# A nanobody against a Peptoniphilus Se/S carrier-like protein

The starting design is a 120-residue nanobody that sits against the helices and neighbouring loops of its target, a putative Se/S carrier protein-like domain-containing protein from Peptoniphilus.

Target sequence: MLEYYILTFDSSNKSIKAERILRKNKLKARVIPIPEELSRGCGFSVKLEGELEIAKDFLKEKNIYSRGIYKFKEDSGRKIIKIGEK

Starting design: EVQVVESGGGLVQPGGSLRLSCAASGFTGSASHIHWGWYRQAPGNQHERVAIISSRGNIAYPDSVKGRFTISRDNAKNTGYLQMNSLKSEDTAVYYCAATNLRETDNVYWGQGTQVTVSS

Backbone model:
Amino acid sequence: MLEYYILTFDSSNKSIKAERILRKNKLKARVIPIPEELSRGCGFSVKLEGELEIAKDFLKEKNIYSRGIYKFKEDSGRKIIKIGEK
Amino acid sequence: EVQVVESGGGLVQPGGSLRLSCAASGFTGSASHIHWGWYRQAPGNQHERVAIISSRGNIAYPDSVKGRFTISRDNAKNTGYLQMNSLKSEDTAVYYCAATNLRETDNVYWGQGTQVTVSS
């Protein structure tokens, strides 16, 4: 039912810059701690609600490339699918 | 100085059509790198995105306008367009164009808006 994307980056600074660019362009993005399912350590990722391909295009123009892109579904439990990179 | 100017708004009956235009000037890079967006605001409501087209041609619409609105662009003219068909009273709002070239700037440039009124 509820779906969103998690974009991971190789640095916290890239996550923060990605959030800024996406939000300035009115996309629903925010920095969150990296989900436990993806990492046991500290770190930050970007949660994106919708418009994945548009978001990727904006980030690409700034040479910001994600390390991983994951789709989360929260209907009968958390379902996580890696759907790409960059 | 980058400028963005909308045109094409007006009064139309329900079921009618309008085409909005957005002229951008002052970008120094290629128009092929411009991202275009259309947004609207009715009194008492927050801004709503109604269409977006990326420089790479990816397009998105919210469900409220999908199938009725079409975003397009003409890179040779530095112009974005919004074709609005099957208009409803709920579409009454001020429509704003947004344009940006993220290779040149982090800024998003907005027009002053054009009124669209759907009324019998």
């Amino acid at each position: 039912m509820l779906e969103y994307y998690i974009l991971t980056f190789d640095s916290s600074n890239k996550s923060i810059k990605a959030e800024r660019i996406l939000r300035k362009n009115k996309l629903k993005a925010r920095v969150i701690p990296i989900p436990e399912e993806l990492s046991r350590g500290c770190g930050f990722s970007v949660k994106l609600e919708g418009e994945l391909e548009i978001a990727k295009d904006f980030l690409k123009e700034k040479n910001i490339y994600s390390r991983g892109i994951y789709k989360f579904k929260e209907d009968s439990g958390r379902k996580i699918i890696k759907i790409g990179e960059k | 100085e980058v400028q963005v100017v909308e045109s094409g708004g007006g009064l139309v009956q329900p079921g009618g059509s309008l085409r909005l235009s957005c002229a951008a000037s002052g970008f120094t890079g290629s128009a092929s790198h411009i991202h275009w967006g259309w947004y609207r605001q009715a009194p008492g409501n927050q801004h709503e995105r109604v269409a977006i087209i990326s420089s790479r041609g990816n397009i998105a619409y919210p469900d409220s306008v999908k199938g009725r609105f079409t975003i397009s662009r003409d890179n040779a003219k530095n112009t974005g367009y919004l074709q609005m068909n099957s208009l409803k009273s709920e579409d009454t709002a001020v429509y704003y164009c947004a344009a940006t070239n993220l290779r040149e700037t982090d800024n998003v440039y907005w027009g002053q808006g054009t009124q669209v009124t759907v009324s019998s």

Numbering runs sequentially along each chain and follows no antibody scheme. The binder's H35 in CDR1, I52 in CDR2 and L102 in CDR3 gather around target F58. Polar CDR2 residues face target D57 and E61, while CDR3 forms salt bridges to target E61 and K62. From the framework, Y39 and W110 rest against target K26, and R49 pairs with target E51.

Every structure and binding effect here is computed, not measured. Each step changes the baseline, the best design so far, and only a variant predicted to be better replaces it.

## CDR2 and CDR3 along the target's helices

What happens with S54M and I59L? Binder S54 lies against target D57 and hydrogen-bonds to it, while binder I59 only grazes target I54.

Prediction: The pair is predicted to be deleterious. M54 contacts target I54, D57 and F58, and L59 has no lasting contact. The added packing may not repay the loss of a hydrogen bond to the aspartate.

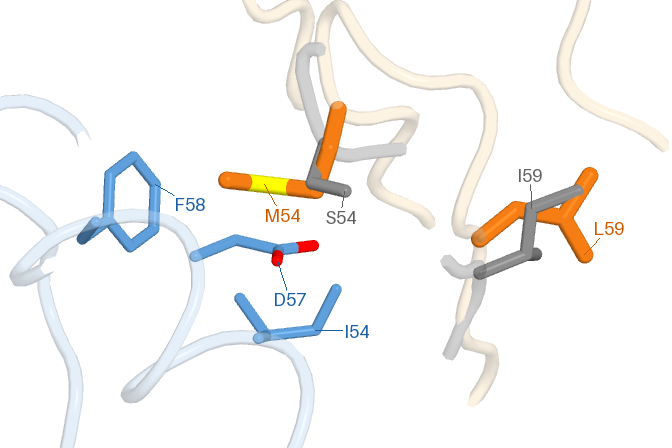
S54M and I59L near target I54, D57 and F58, with old side chains in gray, new ones in orange and target residues in blue. These views use one predicted model apiece and draw its polar contacts as dashes; the description keeps to bonds found in a majority of the models.

How do R56S, T105S and D106E fare? Binder R56 lies against target D57 and K60 and forms a salt bridge with E61. Target K62 takes a backbone hydrogen bond from T105 and a salt bridge from D106.

Prediction: This step is predicted to be neutral, and the baseline stays. S56 hydrogen-bonds to target D57, S105 has no steady partner, and E106 pairs with target R20 while leaning on K62. Gains and losses may roughly cancel.

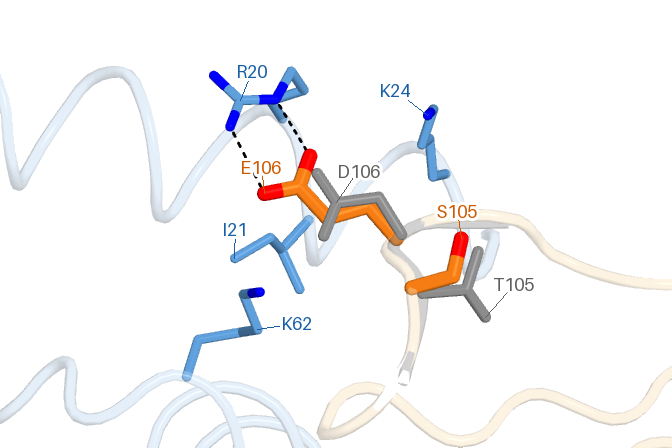
D106E and T105S with target R20, I21, K24 and K62.

What about R56K, L102V and R103S? Binder R56 and R103 both form salt bridges with target E61. Binder L102 nestles against target F58, E61 and K62, with a backbone hydrogen bond to the last.

Prediction: Together they are predicted to be strongly deleterious. No reliable binding pose emerges, so new contacts cannot be read. Shortening the leucine while removing a charge partner of target E61 could loosen CDR3's hold.

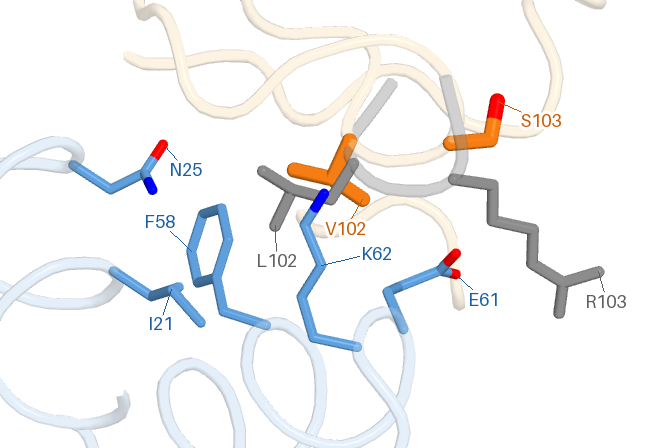
L102V and R103S with target I21, N25, F58, E61 and K62.

What follows from I52S, S54N and L102E? Binder I52 touches target I54 and F58, S54 hydrogen-bonds to target D57, and L102 also meets target F58.

Prediction: The combination is predicted to be strongly deleterious, and the nanobody cannot be placed with confidence. A likely reason is that two hydrophobic neighbours of the target's phenylalanine turn polar at once.

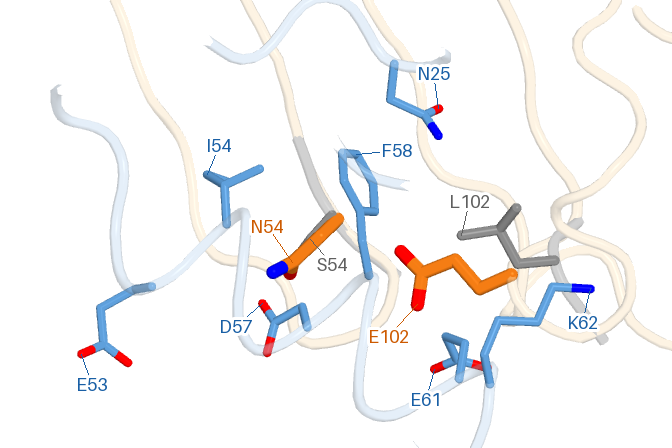
L102E and S54N, laid onto the earlier design's pose, with target N25, E53, I54, D57, F58, E61 and K62.

Where do R56L, D106S and V108I lead? Binder R56 and D106 form salt bridges with target E61 and K62 respectively, and V108 rests on target K24.

Prediction: These changes are predicted to be deleterious. L56 touches only target D57, S106 hydrogen-bonds to target K62, and I108 reaches target K24 and N25. The two lost salt bridges may outweigh the extra packing.

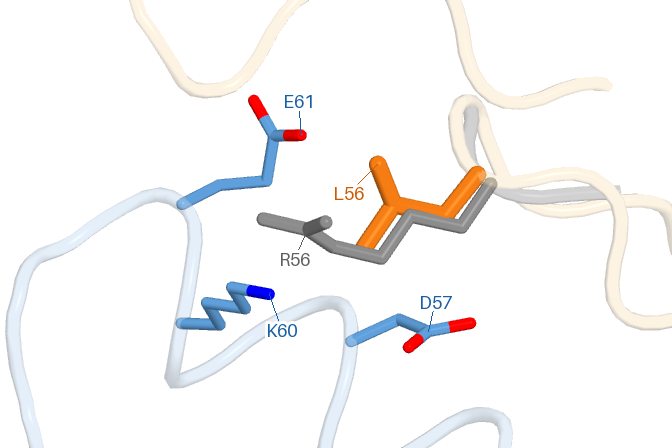
R56L with target D57, K60 and E61.

What does R56E do alone? The binder's arginine lies against target D57, close to both a like charge, target K60, and its salt-bridge partner, target E61.

Prediction: Reversing the charge is predicted to be deleterious. E56 still touches target D57 but now puts a negative charge beside E61. The target's acids seem to matter more here than its lysine.

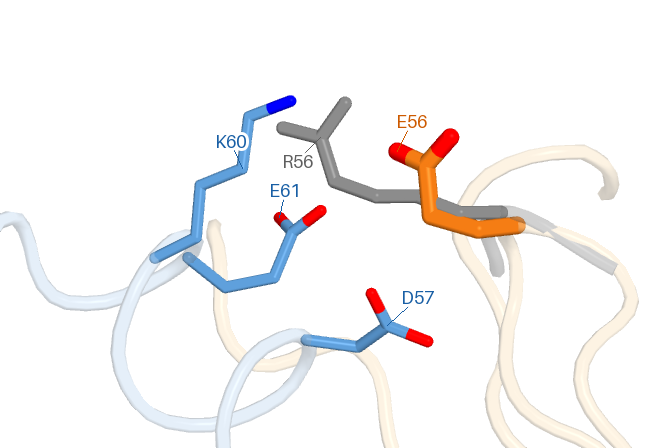
R56E with target D57, K60 and E61.

## The hydrophobic patch and its charged rim

How does the interface respond to I52Y? Binder I52 sits on the hydrophobic patch formed by target I54 and F58.

Prediction: This single change is predicted to be strongly deleterious, leaving no trustworthy pose. The site may be too closely fitted to isoleucine to take a large, flat ring with a hydroxyl.

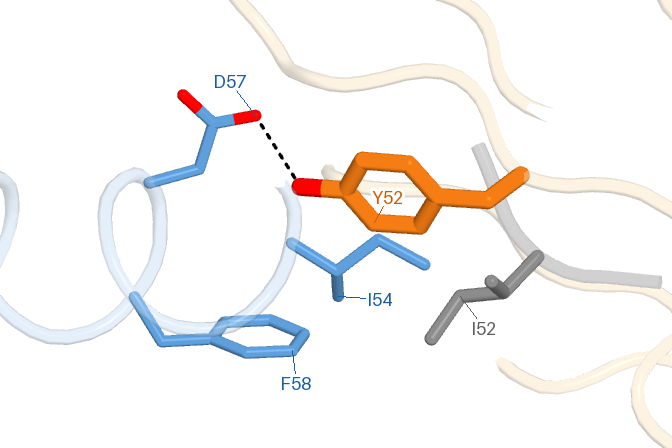
I52Y with target I54, D57 and F58.

What comes of T100V and D106E in CDR3? Binder T100 just brushes target N25, and D106 forms a salt bridge with target K62.

Prediction: The step is predicted to be beneficial, and both changes enter the baseline. V100 still only brushes target N25, while E106 forms salt bridges with both target R20 and K62. Binder R56 switches its salt bridge from target E61 to D57, and T105 loses its backbone bond. Glutamate's longer reach may help, but D106E was also part of the neutral step, so neither change can claim the gain alone.

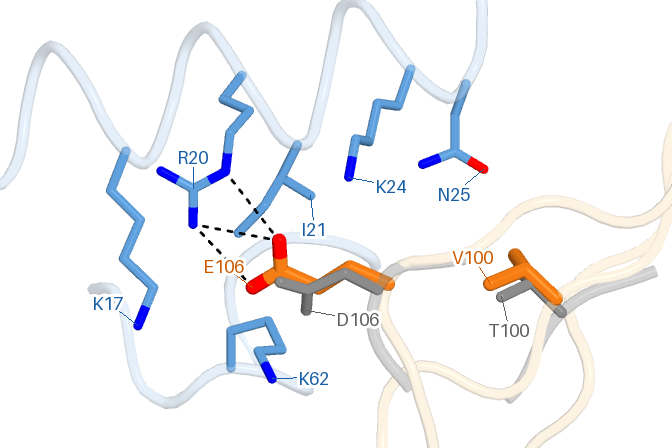
D106E and T100V with target K17, R20, I21, K24, N25 and K62.

What is the effect of I52E? The binder's isoleucine again starts out against target I54 and F58.

Prediction: Glutamate here is predicted to be strongly deleterious, and no dependable complex is modelled. Burying a carboxylate against nonpolar side chains probably strips away its water without offering a partner in return.

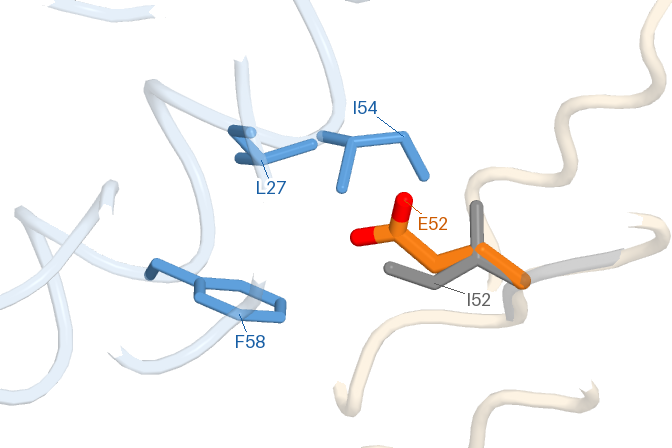
I52E, laid onto the earlier design's pose, with target L27, I54 and F58.

How about R56W with R103S? In the current baseline, binder R56 pairs with target D57, and R103 with target E61.

Prediction: Replacing both arginines is predicted to be strongly deleterious. W56 lies against target D57 and K60, and S103 hardly reaches target E61. Binder S55 also loses its hydrogen bond to target E61, and E106 its salt bridge to target K62. Aromatic packing apparently cannot stand in for this polar network.

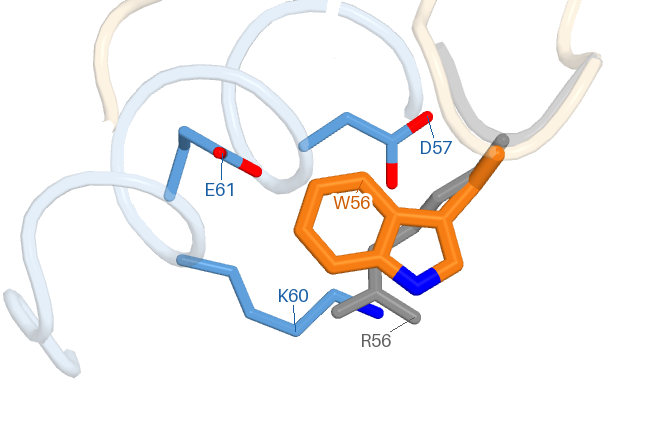
R56W with target D57, K60 and E61.

What should we expect from S54R and A60G? Binder S54 hydrogen-bonds to target D57, while A60 makes only glancing contact with target E51 and I54.

Prediction: The two are predicted to be strongly deleterious, with the pose left uncertain. Arginine might crowd the serine's site despite complementing the aspartate's charge, and glycine might loosen the backbone. This step cannot separate those possibilities.

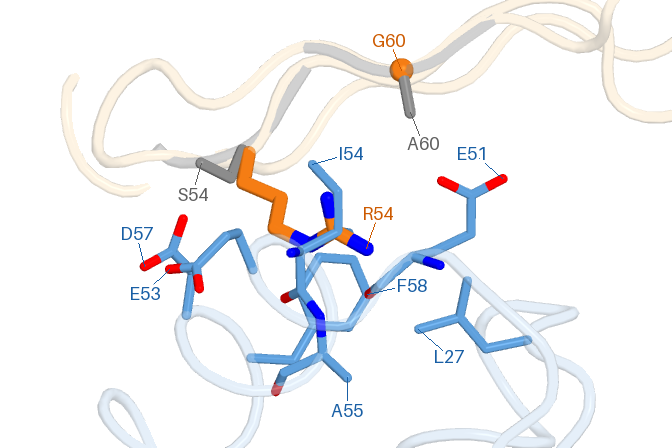
S54R and A60G, laid onto the earlier design's pose, with target L27, E51, E53, I54, A55, D57 and F58.

What do N58W and L102F bring? Binder N58 hydrogen-bonds to target D57, and L102 now touches target I21, F58, E61 and K62.

Prediction: Adding the two rings is predicted to be strongly deleterious. No convincing pose is found, perhaps because the extra bulk holds the surfaces apart or the asparagine's hydrogen bond is missed.

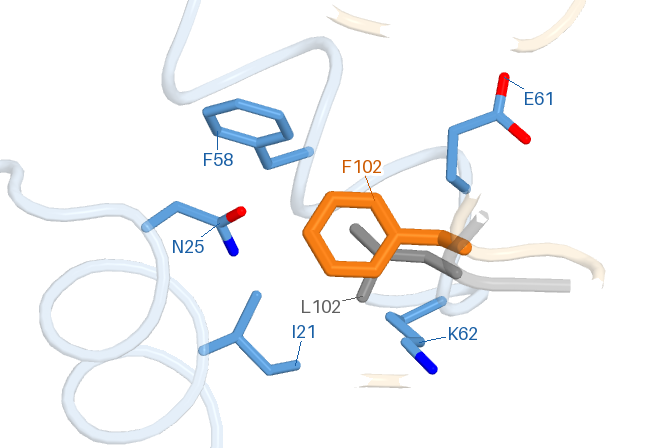
L102F with target I21, N25, F58, E61 and K62.

And I52L, N58V and E106Q? Binder I52 covers target I54 and F58, N58 bonds to target D57, and E106 bridges target R20 and K62.

Prediction: Although sizes change little, the set is predicted to be strongly deleterious and gives no reliable placement. Altered branching, a missing amide and a neutralised charge could each contribute.

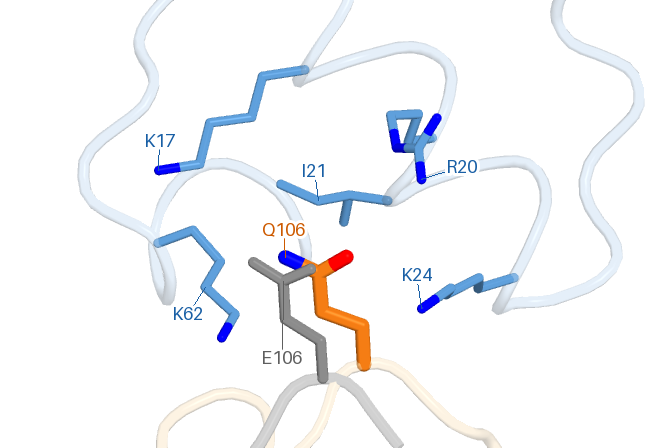
E106Q with target K17, R20, I21, K24 and K62.

What if the changes are N58S, L102V and E106D? Binder N58 bonds to target D57, L102 sits among target I21, F58, E61 and K62, and E106 pairs with target R20 and K62.

Prediction: Shortening all three is predicted to be strongly deleterious, and the binding geometry is unresolved. Each side chain keeps its general chemistry, so lost reach is a plausible explanation.

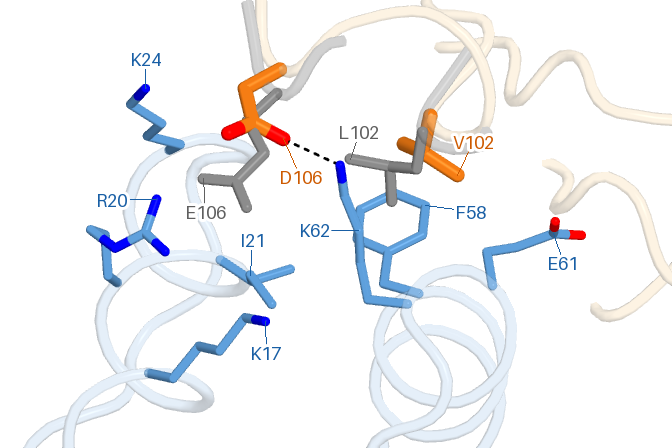
E106D and L102V with target K17, R20, I21, K24, F58, E61 and K62.

## CDR1 and CDR3 around target F58 and K24

What does H35I do? Binder H35, in CDR1, lies against target D57, F58 and E61 in this baseline.

Prediction: Isoleucine is predicted to be beneficial and joins the baseline. I35 touches only target F58. Elsewhere, binder N58 gains contact with target E53, Y39 loses a hydrogen bond to the backbone of target N25, and V108 eases away from target K24. A nonpolar partner for the phenylalanine may be worth more than histidine's broader contact.

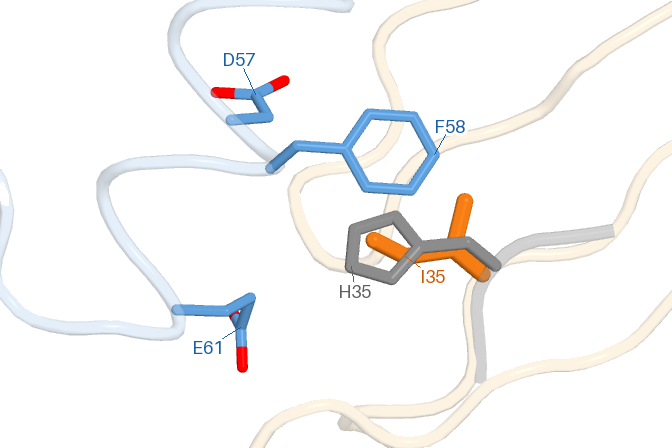
H35I with target D57, F58 and E61.

How do E106D and V108I play out? Binder E106 bridges target R20 and K62, and V108 now only skims target K24 and N25.

Prediction: This pairing is predicted to be deleterious. D106 keeps the salt bridge to target K62 and adds a backbone hydrogen bond to K24, but no longer pairs with R20. I108 meets target N25, and binder W110 loses contact with target K26. Either loss could contribute.

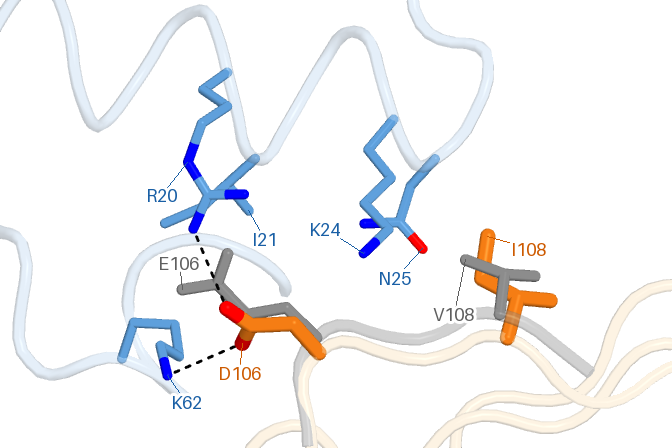
E106D and V108I with target R20, I21, K24, N25 and K62.

What results from I35F, T105N and E106D? Binder I35 touches target F58, T105 has no steady partner, and E106 pairs with target R20 and K62.

Prediction: The three together are predicted to be beneficial, and all are carried forward. F35 spreads across target D57, F58 and E61, and binder V100 now meets target F58 too. N105 makes no lasting contact, while D106 again keeps target K62 and trades R20 for a backbone bond to K24. Fuller packing around target F58 may offset the lost salt bridge, though no change is isolated here.

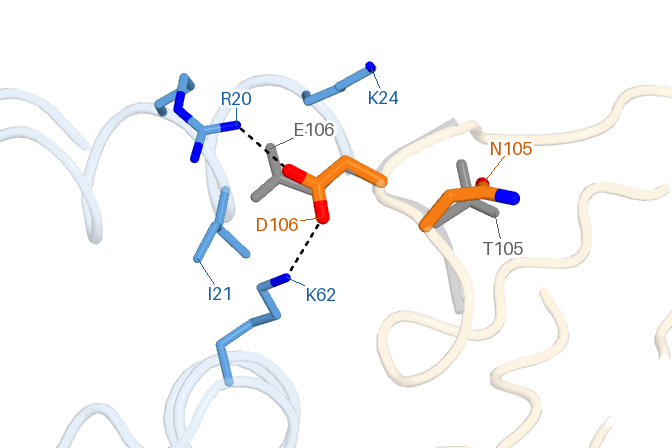
E106D and T105N with target R20, I21, K24 and K62.

Where do A60E, L102V and V108I take the design? Binder A60 lightly contacts target E51 and I54, L102 lies against target F58, E61 and K62, and V108 rests on target K24.

Prediction: The step is predicted to be strongly deleterious, and the nanobody adopts a different pose. E60 grazes target K60, and V102 has only a backbone hydrogen bond to target K62. I108 touches target N25 and F58, with a backbone bond to N25. Losing the leucine's packing, or placing an acid near target E51, may unseat the earlier arrangement.

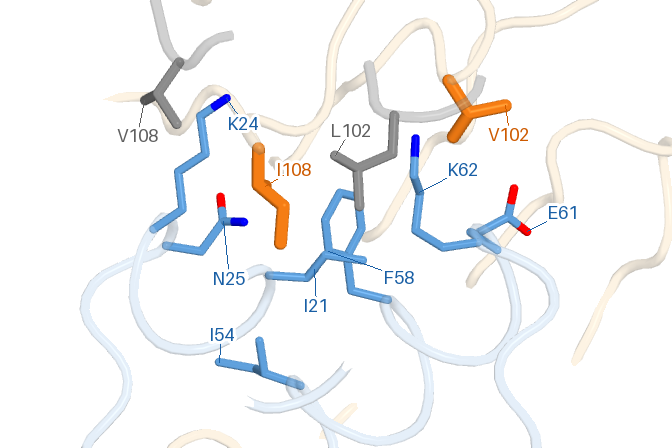
L102V and V108I with target I21, K24, N25, I54, F58, E61 and K62.

## The whole interface

The best design overall carries H35F, T100V and T105N, with position 106 back at aspartate. It is predicted to be far better than the start, and its interface is modelled with confidence.

Final design: EVQVVESGGGLVQPGGSLRLSCAASGFTGSASHIFWGWYRQAPGNQHERVAIISSRGNIAYPDSVKGRFTISRDNAKNTGYLQMNSLKSEDTAVYYCAAVNLRENDNVYWGQGTQVTVSS

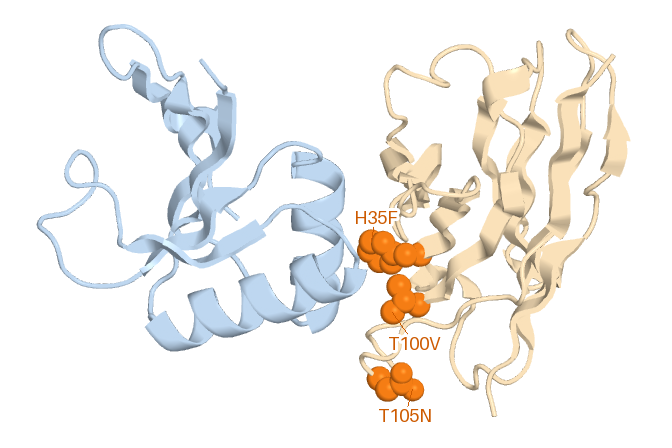
The final complex, with the target in pale blue, the binder in pale orange and side chains that differ from the start as orange spheres.

The predictions favor a closely fitted hydrophobic cluster around target F58, built from binder F35, I52, V100 and L102. Position 35 does better with a nonpolar side chain than with histidine. Position 52 favors isoleucine, and tyrosine or glutamate alone is enough to lose the modelled pose. Every step that replaces L102 is predicted to be strongly deleterious, although each includes other changes.

Around this cluster, the predictions favor partners for target D57 and E61: small hydrogen-bonding side chains at binder S54, S55 and N58, and arginines at 56 and 103. Serine at 56 is tolerated in one combination. An acid at binder 106 suits target K62, with aspartate and glutamate each appearing in an improved design. Framework Y39, R49 and W110 hold the edge at target K26 and E51, but no step tests them.

They argue against charge or an aromatic ring at binder 52 and an acid at 56. On the less direct evidence of combined changes, they also discourage bulk at 54 or 58, isoleucine at 108, and giving up L102 or R103.